# Nanobody changes against a Butyrivibrio DUF5666 protein

The target is a DUF5666 domain-containing protein from unclassified Butyrivibrio.

Target sequence: MIICGRVEGKIIVADNTVMYNVLQGQEKHHVRSVGRQAAKDAIFLREGQSIEVQGSTEDKMLLAQESKIDIRRIKSGE

Starting nanobody, numbered sequentially along the chain: DVQLQESGGGLVQAGGSLRLSCAASGSSLLNYVSGWWRQAPGKEREFVARIAGDGNTLLADSVKGRFTISIDSAENTLALQMNRLKPEDTAVYYCFAYRRRFYWGQGTQVTVSS

Predicted structure:
């Protein structure tokens, strides 16, 4: 399953897990990542970021296996 | 390339405070995403906090409200202010910087006694 949208709301980082929401139109997706993907998400993810998330659905949450974010904006000083 | 040197670790009683520093040389930290990871004995490394060059921050939920991350761009130094320390904060703290690859410090020990 692939979703595309914007990160909405707080990003929660606990142990090796990152949890966040992606707003795609009016649809809110609850997303989590673990392991190496969670480590990457902790470093780069921020609210309002455009993101593409690929993963599998488990317990009404998307388990992210890969995400693509625009990291070029991190250095812009916005 | 950037080289990183941690300092400020030590022994402190629960409820106390410590300030960790990570001095960077070779390149400005403003060109990196930088932050801290920690590893307690017998546990996996865990994310603590990171700060982007534009000042955007993210902290682990377990340290929110107690820890603050900052960059002093004039001194090219990353800092972690740790308040209301708990025994579970005991770990080796590693600073890192990332641009195209990770650069790591050697670690500094923080011990919080109950």
């Amino acid at each position: 399953m692939i979703i595309c949208g914007r990160v909405e709301g707080k990003i929660i980082v606990a142990d090796n897990t990152v949890m966040y929401n992606v707003l795609q139109g009016q649809e809110k997706h609850h997303v989590r990542s673990v392991g190496r993907q969670a480590a990457k998400d902790a470093i780069f993810l921020r609210e309002g970021q455009s993101i593409e998330v690929q993963g599998s659905t488990e317990d009404k949450m998307l388990l992210a296996q890969e995400s693509k974010i625009d990291i070029r904006r991190i250095k812009s000083g916005e | 390339d950037v080289q990183l040197q941690e300092s400020g670790g030590g022994l402190v009683q629960a409820g106390g405070s410590l300030r960790l520093s990570c001095a960077a040389s070779g390149s400005s930290l403003l060109n990196y995403v930088s932050g801290w990871w920690r590893q307690a004995p017998g546990k996996e490394r865990e994310f603590v906090a990171r700060i982007a060059g534009d000042g955007n921050t993210l902290l682990a939920d377990s340290v929110k409200g107690r820890f603050t991350i900052s960059i002093d761009s004039a001194e090219n130094t990353l800092a972690l202010q740790m308040n209301r320390l708990k025994p579970e904060d005991t770990a080796v703290y590693y600073c890192f910087a990332y641009r195209r690859r990770f650069y790591w410090g050697q670690g500094t020990q923080v011990t919080v006694s109950s």

All structures and shifts in binding described here are computed predictions, not measurements.

## Phenylalanine in place of Ala52, aspartate in place of Asn56

Both positions lie in the binder's CDR2, where Ala52 grazes target Arg46 and Asn56 rests against it. The mutant is predicted to boost binding and becomes the incumbent, the design to beat. Phe52 packs against target Phe44 and Arg46, while Asp56 adds a salt bridge to that arginine. A broader contact surface and a complementary charge could each contribute.

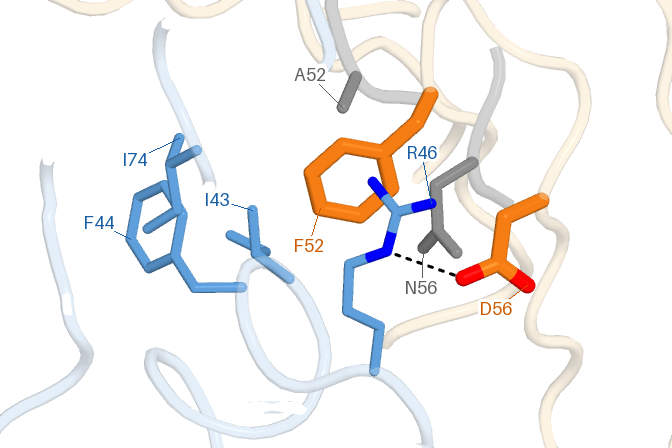
Phe52 and Asp56 near target Ile43, Phe44, Arg46 and Ile74, with old side chains gray, new ones orange and target residues blue. These views use one predicted model apiece and draw its polar contacts as dashes; only those that persist from model to model count as bonds in the text.

## Histidine in place of Phe52, aspartate in place of Gly53, arginine in place of Tyr98

Binder Phe52 lies against target Phe44 and Arg46, Gly53 skims target Gly77, and CDR3's Tyr98 meets target Phe44. Predicted binding holds steady, so the incumbent stays. His52 keeps the ring contacts and hydrogen-bonds to target Arg46 and the Ile43 backbone, and Arg98 still reaches target Phe44. Binder Asp56 loses its salt bridge, perhaps cancelling the gains.

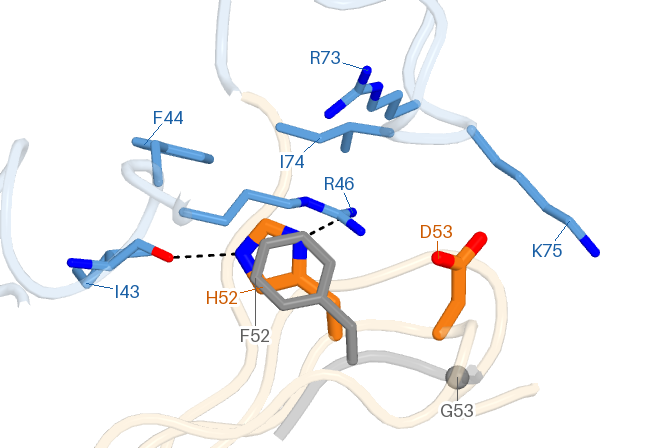
His52 and Asp53 with target Ile43, Phe44, Arg46, Arg73 and Ile74.

## Threonine in place of Ser34, alanine in place of Phe52

The binder's Ser34, in CDR1, has no steady contact, whereas Phe52 covers target Phe44 and Arg46. This pair is predicted to diminish binding sharply. Thr34 stays off the target and Ala52 only brushes target Arg46 and Ile74, making the missing ring the likelier cause.

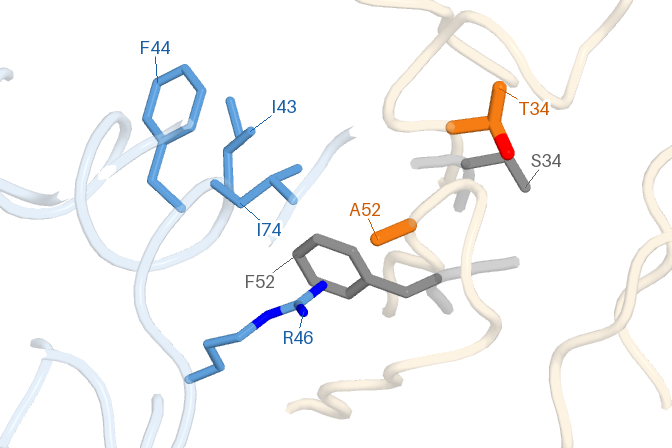
Thr34 and Ala52 with target Ile43, Phe44, Arg46 and Ile74.

## Arginine in place of Leu30, histidine in place of Asn31

In the binder's CDR1, Leu30 has no lasting contact and Asn31 grazes target Glu78. Modelled binding is essentially unchanged, and neither change is kept. The new side chains find no steady partner, which probably explains the indifference.

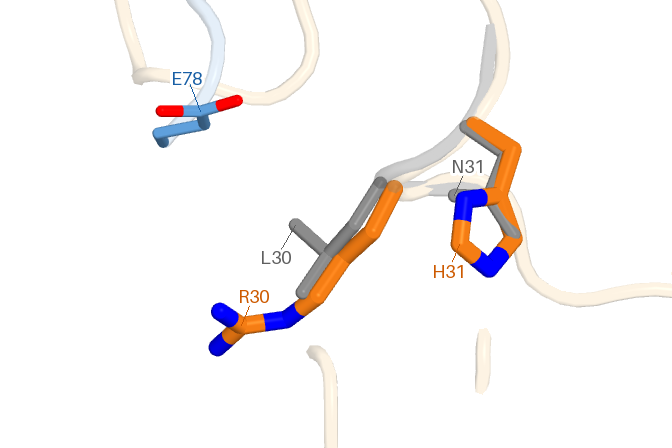
Arg30 and His31 with target Glu78.

## Asparagine in place of Ser28, alanine in place of Ser34, leucine in place of Phe102

Both CDR1 serines sit off the interface, while CDR3's Phe102 presses on the target's helical Ile43 and Phe44. The changes are predicted to diminish binding. None of the new residues holds a contact, and framework Trp37 loses touch with target Ile43. Thinner cover over this hydrophobic patch may be responsible.

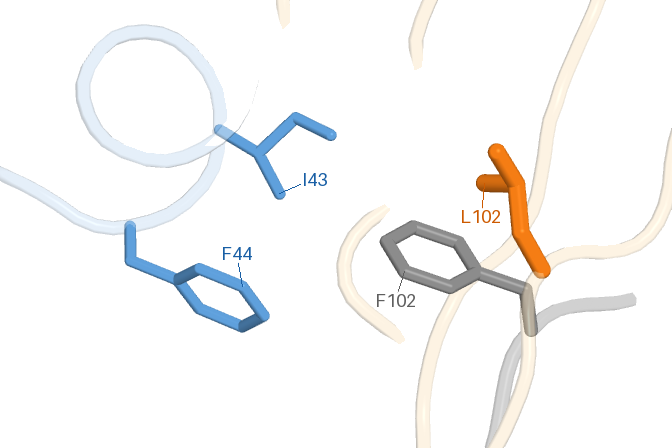
Leu102 with target Ile43 and Phe44.

## Tryptophan in place of Val33, tryptophan in place of Phe102

Binder Val33, in CDR1, and Phe102 both lean on target Ile43 and Phe44. Predicted binding diminishes. Trp102 retains its partners, while Trp33 gives up target Ile43 and lies against Phe44, Ile71 and Ile74. The bulky rings may fit less snugly, despite their longer reach.

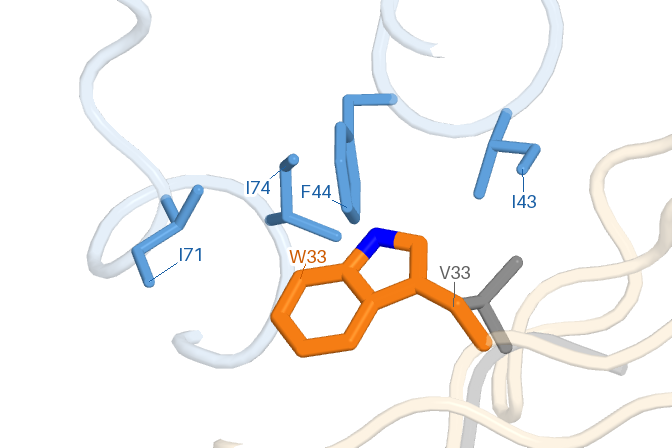
Trp33 with target Ile43, Phe44, Ile71 and Ile74.

## Asparagine in place of Gly53, tyrosine in place of Phe96

The binder's Gly53 hardly meets target Gly77, and CDR3's Phe96 sits against target Ile43. Together the changes are predicted to diminish binding. Asn53 reaches target Ile74 and Tyr96 stays on Ile43, but binder Val33 loses that isoleucine. The added hydroxyl may suit these nonpolar surroundings poorly.

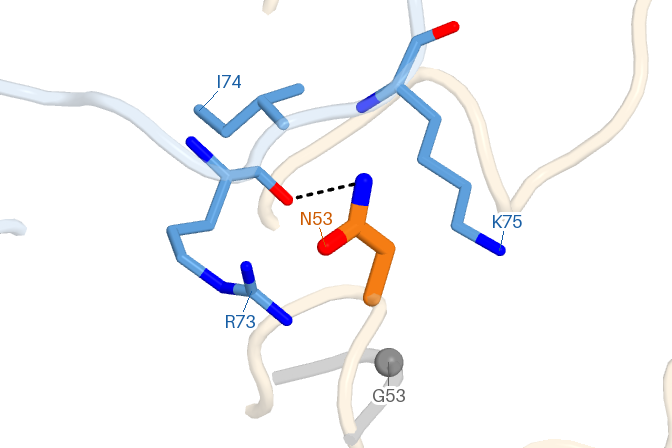
Asn53 with target Arg73, Ile74 and Lys75.

## Aspartate in place of Phe52, tyrosine in place of Leu58

Binder Phe52 contacts target Phe44 and Arg46, while CDR2's Leu58 nestles among target Ile11, Val13 and Ala42. The mutant is predicted to diminish binding greatly, and it has no reliable placement on the target. Aspartate removes a ring and tyrosine could crowd the leucine's site, but neither explanation can be checked.

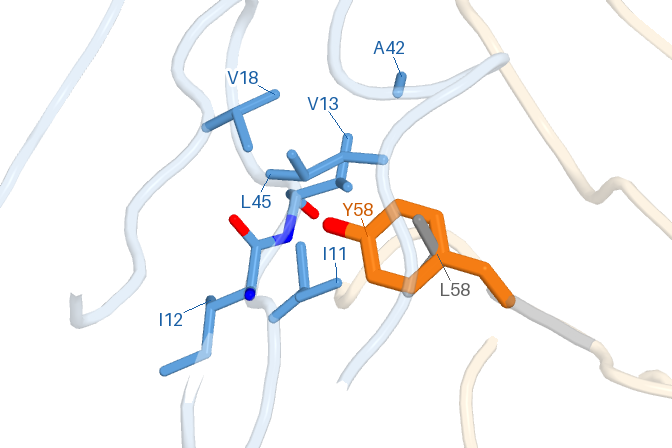
Tyr58, overlaid on the incumbent's pose, with target Ile11, Val13, Ala42 and Leu45.

## Histidine in place of Asn31, phenylalanine in place of Val33, tyrosine in place of Asp54 and of Asp56

Binder Asn31 skims target Glu78, Val33 touches target Ile43 and Phe44, and both CDR2 aspartates form salt bridges with target Arg46. Computed binding falls steeply, with no trustworthy complex to inspect. Removing the acidic partners of the arginine is a plausible cause, though Phe33 may also be too large.

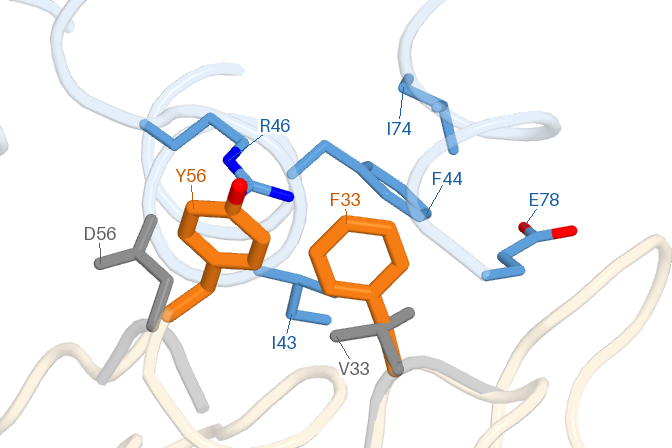
Phe33 and Tyr56, overlaid on the incumbent's pose, with target Ile43, Phe44 and Arg46.

## Histidine in place of Phe52, arginine in place of Asp54, tryptophan in place of Asp56

These binder residues surround target Arg46, the ring by packing and the acids by charge. The set is predicted to diminish binding severely and leaves the pose uncertain. Since His52 was tolerated earlier, suspicion falls on losing the acids and putting a positive charge near the target's arginine.

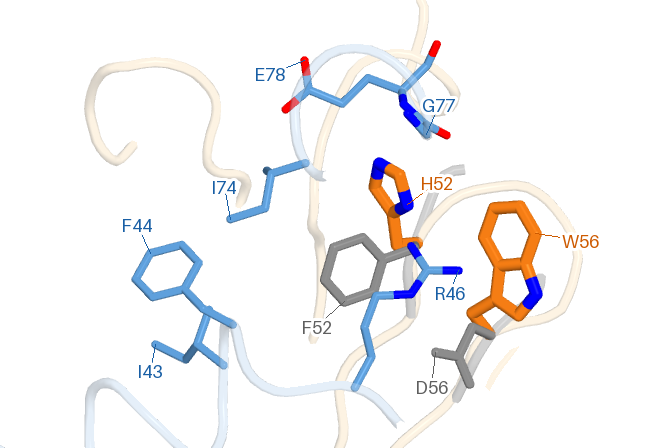
His52 and Trp56, overlaid on the incumbent's pose, with target Ile43, Phe44, Arg46 and Ile74.

## Methionine in place of Leu58, tyrosine in place of Phe96

Binder Leu58 touches target Ile11, Val13 and Ala42, and Phe96 touches target Ile43. The prediction is for diminished binding. Met58 loses target Ala42, while Tyr96 keeps Ile43. Both mutants carrying Tyr96 have now fared worse, which casts doubt on the hydroxyl without isolating it.

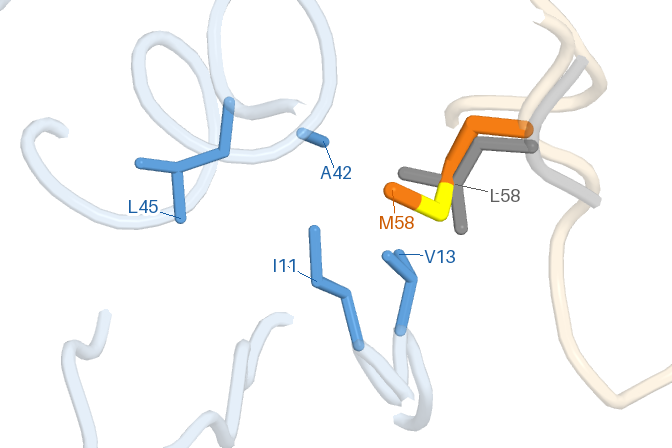
Met58 with target Ile11, Val13, Ala42 and Leu45.

## Lysine in place of Asn31, glutamine in place of Leu58, lysine in place of Arg99, valine in place of Phe102

Binder Asn31 grazes target Glu78, with which CDR3's Arg99 forms a salt bridge. Leu58 and Phe102 cover the patches around target Val13 and Ile43, respectively. The combination is predicted to diminish binding drastically, and no dependable pose emerges. Making one hydrophobic contact polar while shrinking the other may be too costly.

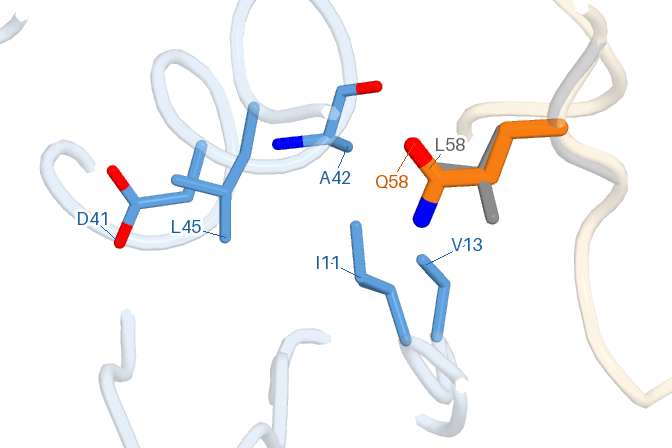
Gln58, overlaid on the incumbent's pose, with target Ile11, Val13, Asp41 and Ala42.

## Tyrosine in place of Asn31, isoleucine in place of Leu58

Binder Asn31 barely reaches target Glu78, and Leu58 spans target Ile11, Val13 and Ala42. Predicted binding is about level, and the incumbent remains. Ile58 keeps only target Ile11, but Tyr31 meets target Lys75 and binder Arg50 hydrogen-bonds to the backbone of target Ala42. Gains and losses may balance.

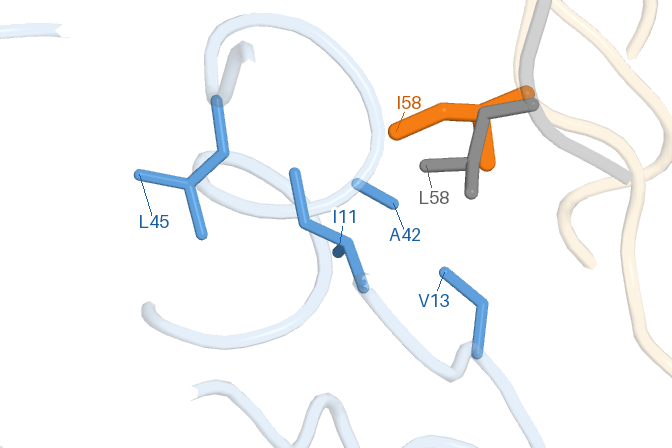
Ile58 with target Ile11, Val13, Ala42 and Leu45.

## Glutamine in place of Phe52, valine in place of Phe96

The binder's Phe52 rests on target Phe44 and Arg46, and Phe96 on target Ile43. A large drop in binding is predicted, without a credible docked structure. Losing both rings probably leaves too little nonpolar surface against the target helix.

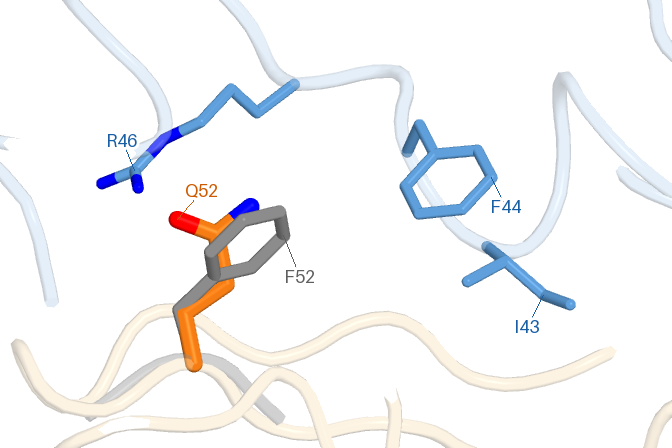
Gln52, overlaid on the incumbent's pose, with target Ile43, Phe44 and Arg46.

## Aspartate in place of Asn31, valine in place of Arg99, glutamate in place of Arg100

Binder Asn31 brushes target Glu78, Arg99 pairs with that glutamate, and CDR3's Arg100 sits near the like-charged target Lys75. These changes are predicted to boost binding, and the mutant becomes the incumbent. Asp31 forms a salt bridge with target Arg73, while Val99 and Glu100 make no steady contact. A more negative binder probably suits this basic stretch, even at the cost of the Glu78 bridge.

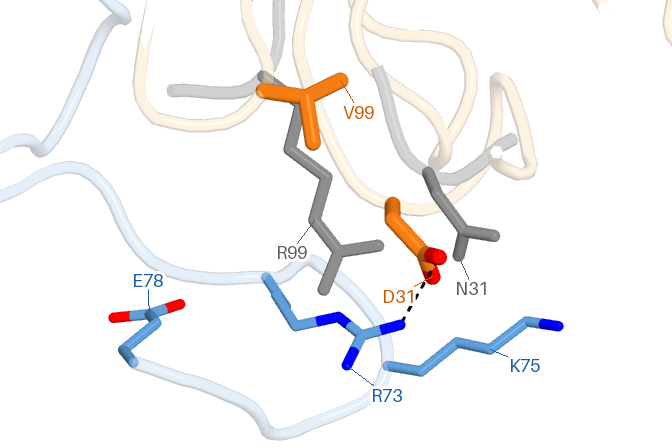
Asp31 and Val99 with target Arg73, Lys75 and Glu78.

## Serine in place of Asp31, tryptophan in place of Leu58, serine in place of Phe102

Binder Asp31 pairs with target Arg73, Leu58 fills the site by target Val13, and Phe102 lies on target Ile43 and Phe44. The mutant is predicted to diminish binding heavily and cannot be placed with confidence. Lost charge, crowding by tryptophan and lost packing could all contribute.

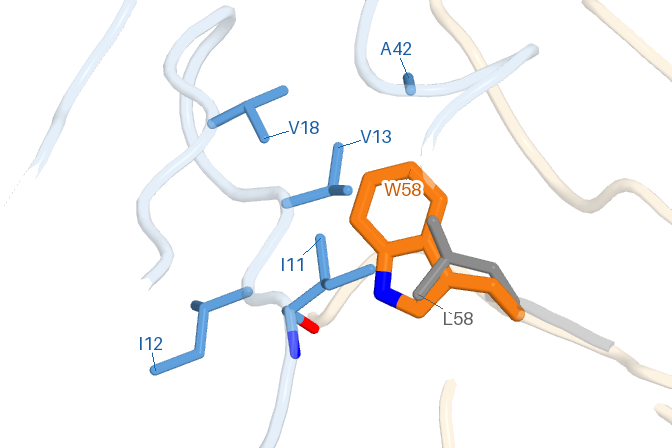
Trp58, overlaid on the incumbent's pose, with target Ile11, Val13, Val18 and Ala42.

## Isoleucine in place of Leu30, alanine in place of Tyr32 and of Ser34, leucine in place of Phe102

In CDR1, Leu30 skims target Ile74, Tyr32 rests on target Arg73 and Ser34 has no steady partner. Binder Phe102 covers target Ile43 and Phe44. The changes are predicted to boost binding, giving a new incumbent.

The new side chains have almost no contact, with Leu102 just grazing target Ile43. Binder Asp31 stops packing on target Arg73, and the backbone of binder Val99 gains a hydrogen bond to target Lys75. These contacts do not readily explain the gain. Ala34 and Leu102 also appeared in a mutant that fared worse, so their effect may depend on context.

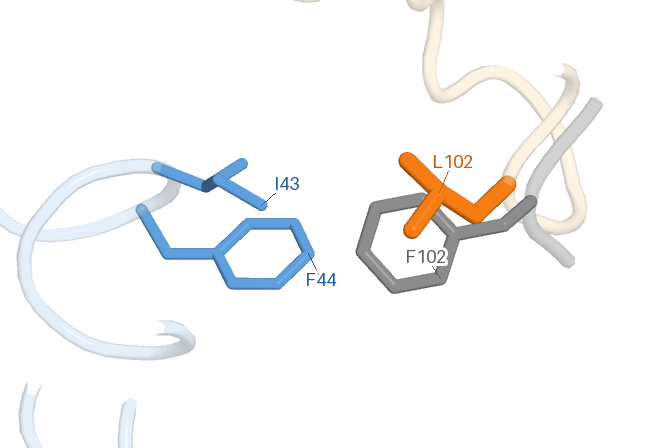
Leu102 with target Ile43 and Phe44.

## Tyrosine in place of Phe52, serine in place of Phe96

Binder Phe52 now touches target Phe44, Arg46 and Ile74, and Phe96 remains on target Ile43. Modelled binding diminishes dramatically. Tyr52 keeps target Arg46 and hydrogen-bonds to the Phe44 backbone, but Ser96 loses contact. The pose shifts, pulling framework Trp37 off target Ala39 and framework Phe47 off target Val13 and Ala42. Removing the ring at position 96 may unseat the binder, although Tyr52 could share the blame.

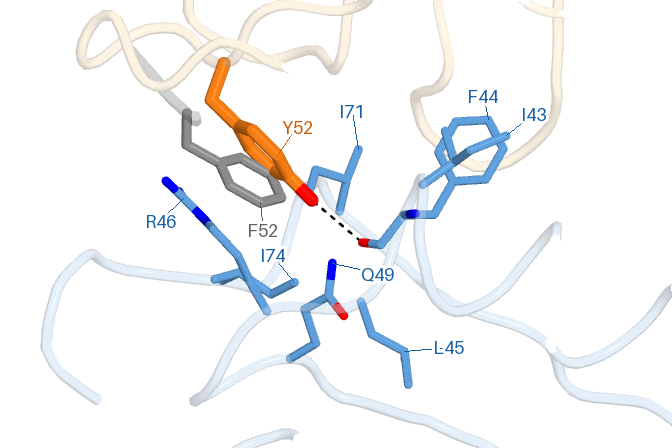
Tyr52 with target Ile43, Phe44, Arg46 and Ile74.

## Phenylalanine in place of Asp31 and of Asp54

Binder Asp31 by now only grazes target Lys75, while Asp54 bridges to target Arg46. The pair is predicted to diminish binding. Phe31 finds no partner, Phe54 lies against target Gly77, and binder Asp56 also loses its salt bridge. Leaving target Arg46 without its acidic partners is the likely cost.

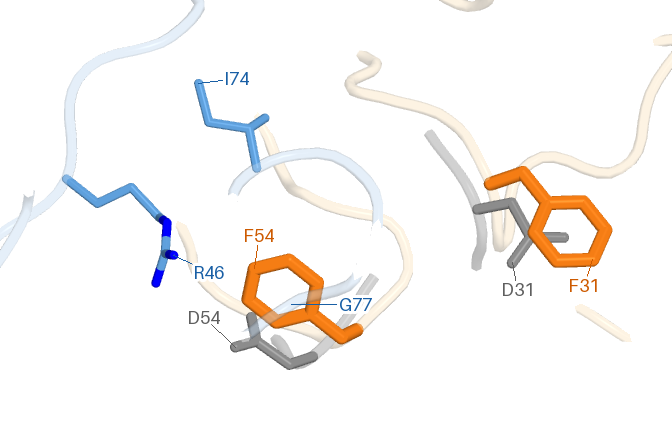
Phe31 and Phe54 with target Arg46, Ile74 and Gly77.

## The final design and what the target wants

The best design carries Ile30, Asp31, Ala32, Ala34, Phe52, Asp56, Val99, Glu100 and Leu102. It is predicted to bind far better than the starting nanobody, with moderate confidence in the modelled interface.

Final sequence: DVQLQESGGGLVQAGGSLRLSCAASGSSLIDAVAGWWRQAPGKEREFVARIFGDGDTLLADSVKGRFTISIDSAENTLALQMNRLKPEDTAVYYCFAYVERLYWGQGTQVTVSS

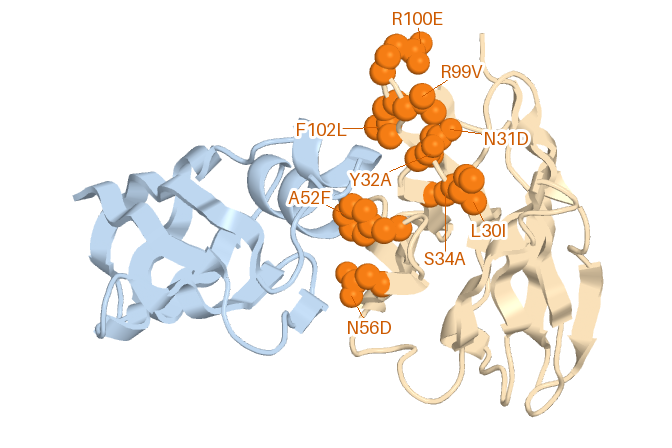
The final complex, with the target pale blue, the binder pale orange and side chains that differ from the start as orange spheres.

The predictions favor hydrophobic cover for the target helix bearing Ile43 and Phe44, supplied by a compact Val33 and the rings of Phe52, Phe96 and Tyr98. They favor acids at binder positions 54 and 56, facing target Arg46, and a medium aliphatic residue such as leucine at 58, beside target Ile11, Val13 and Ala42. Binder Trp37 and Phe47 extend the packing, while Arg50 and Asp61 hydrogen-bond to the target backbone. Less positive charge near target Arg73 and Lys75 also appears helpful.

Although every mutant combines changes, the predictions argue against losing the ring at binder position 52, replacing Phe96 or Asp54, putting aromatics at 33 or 58, and making position 58 polar.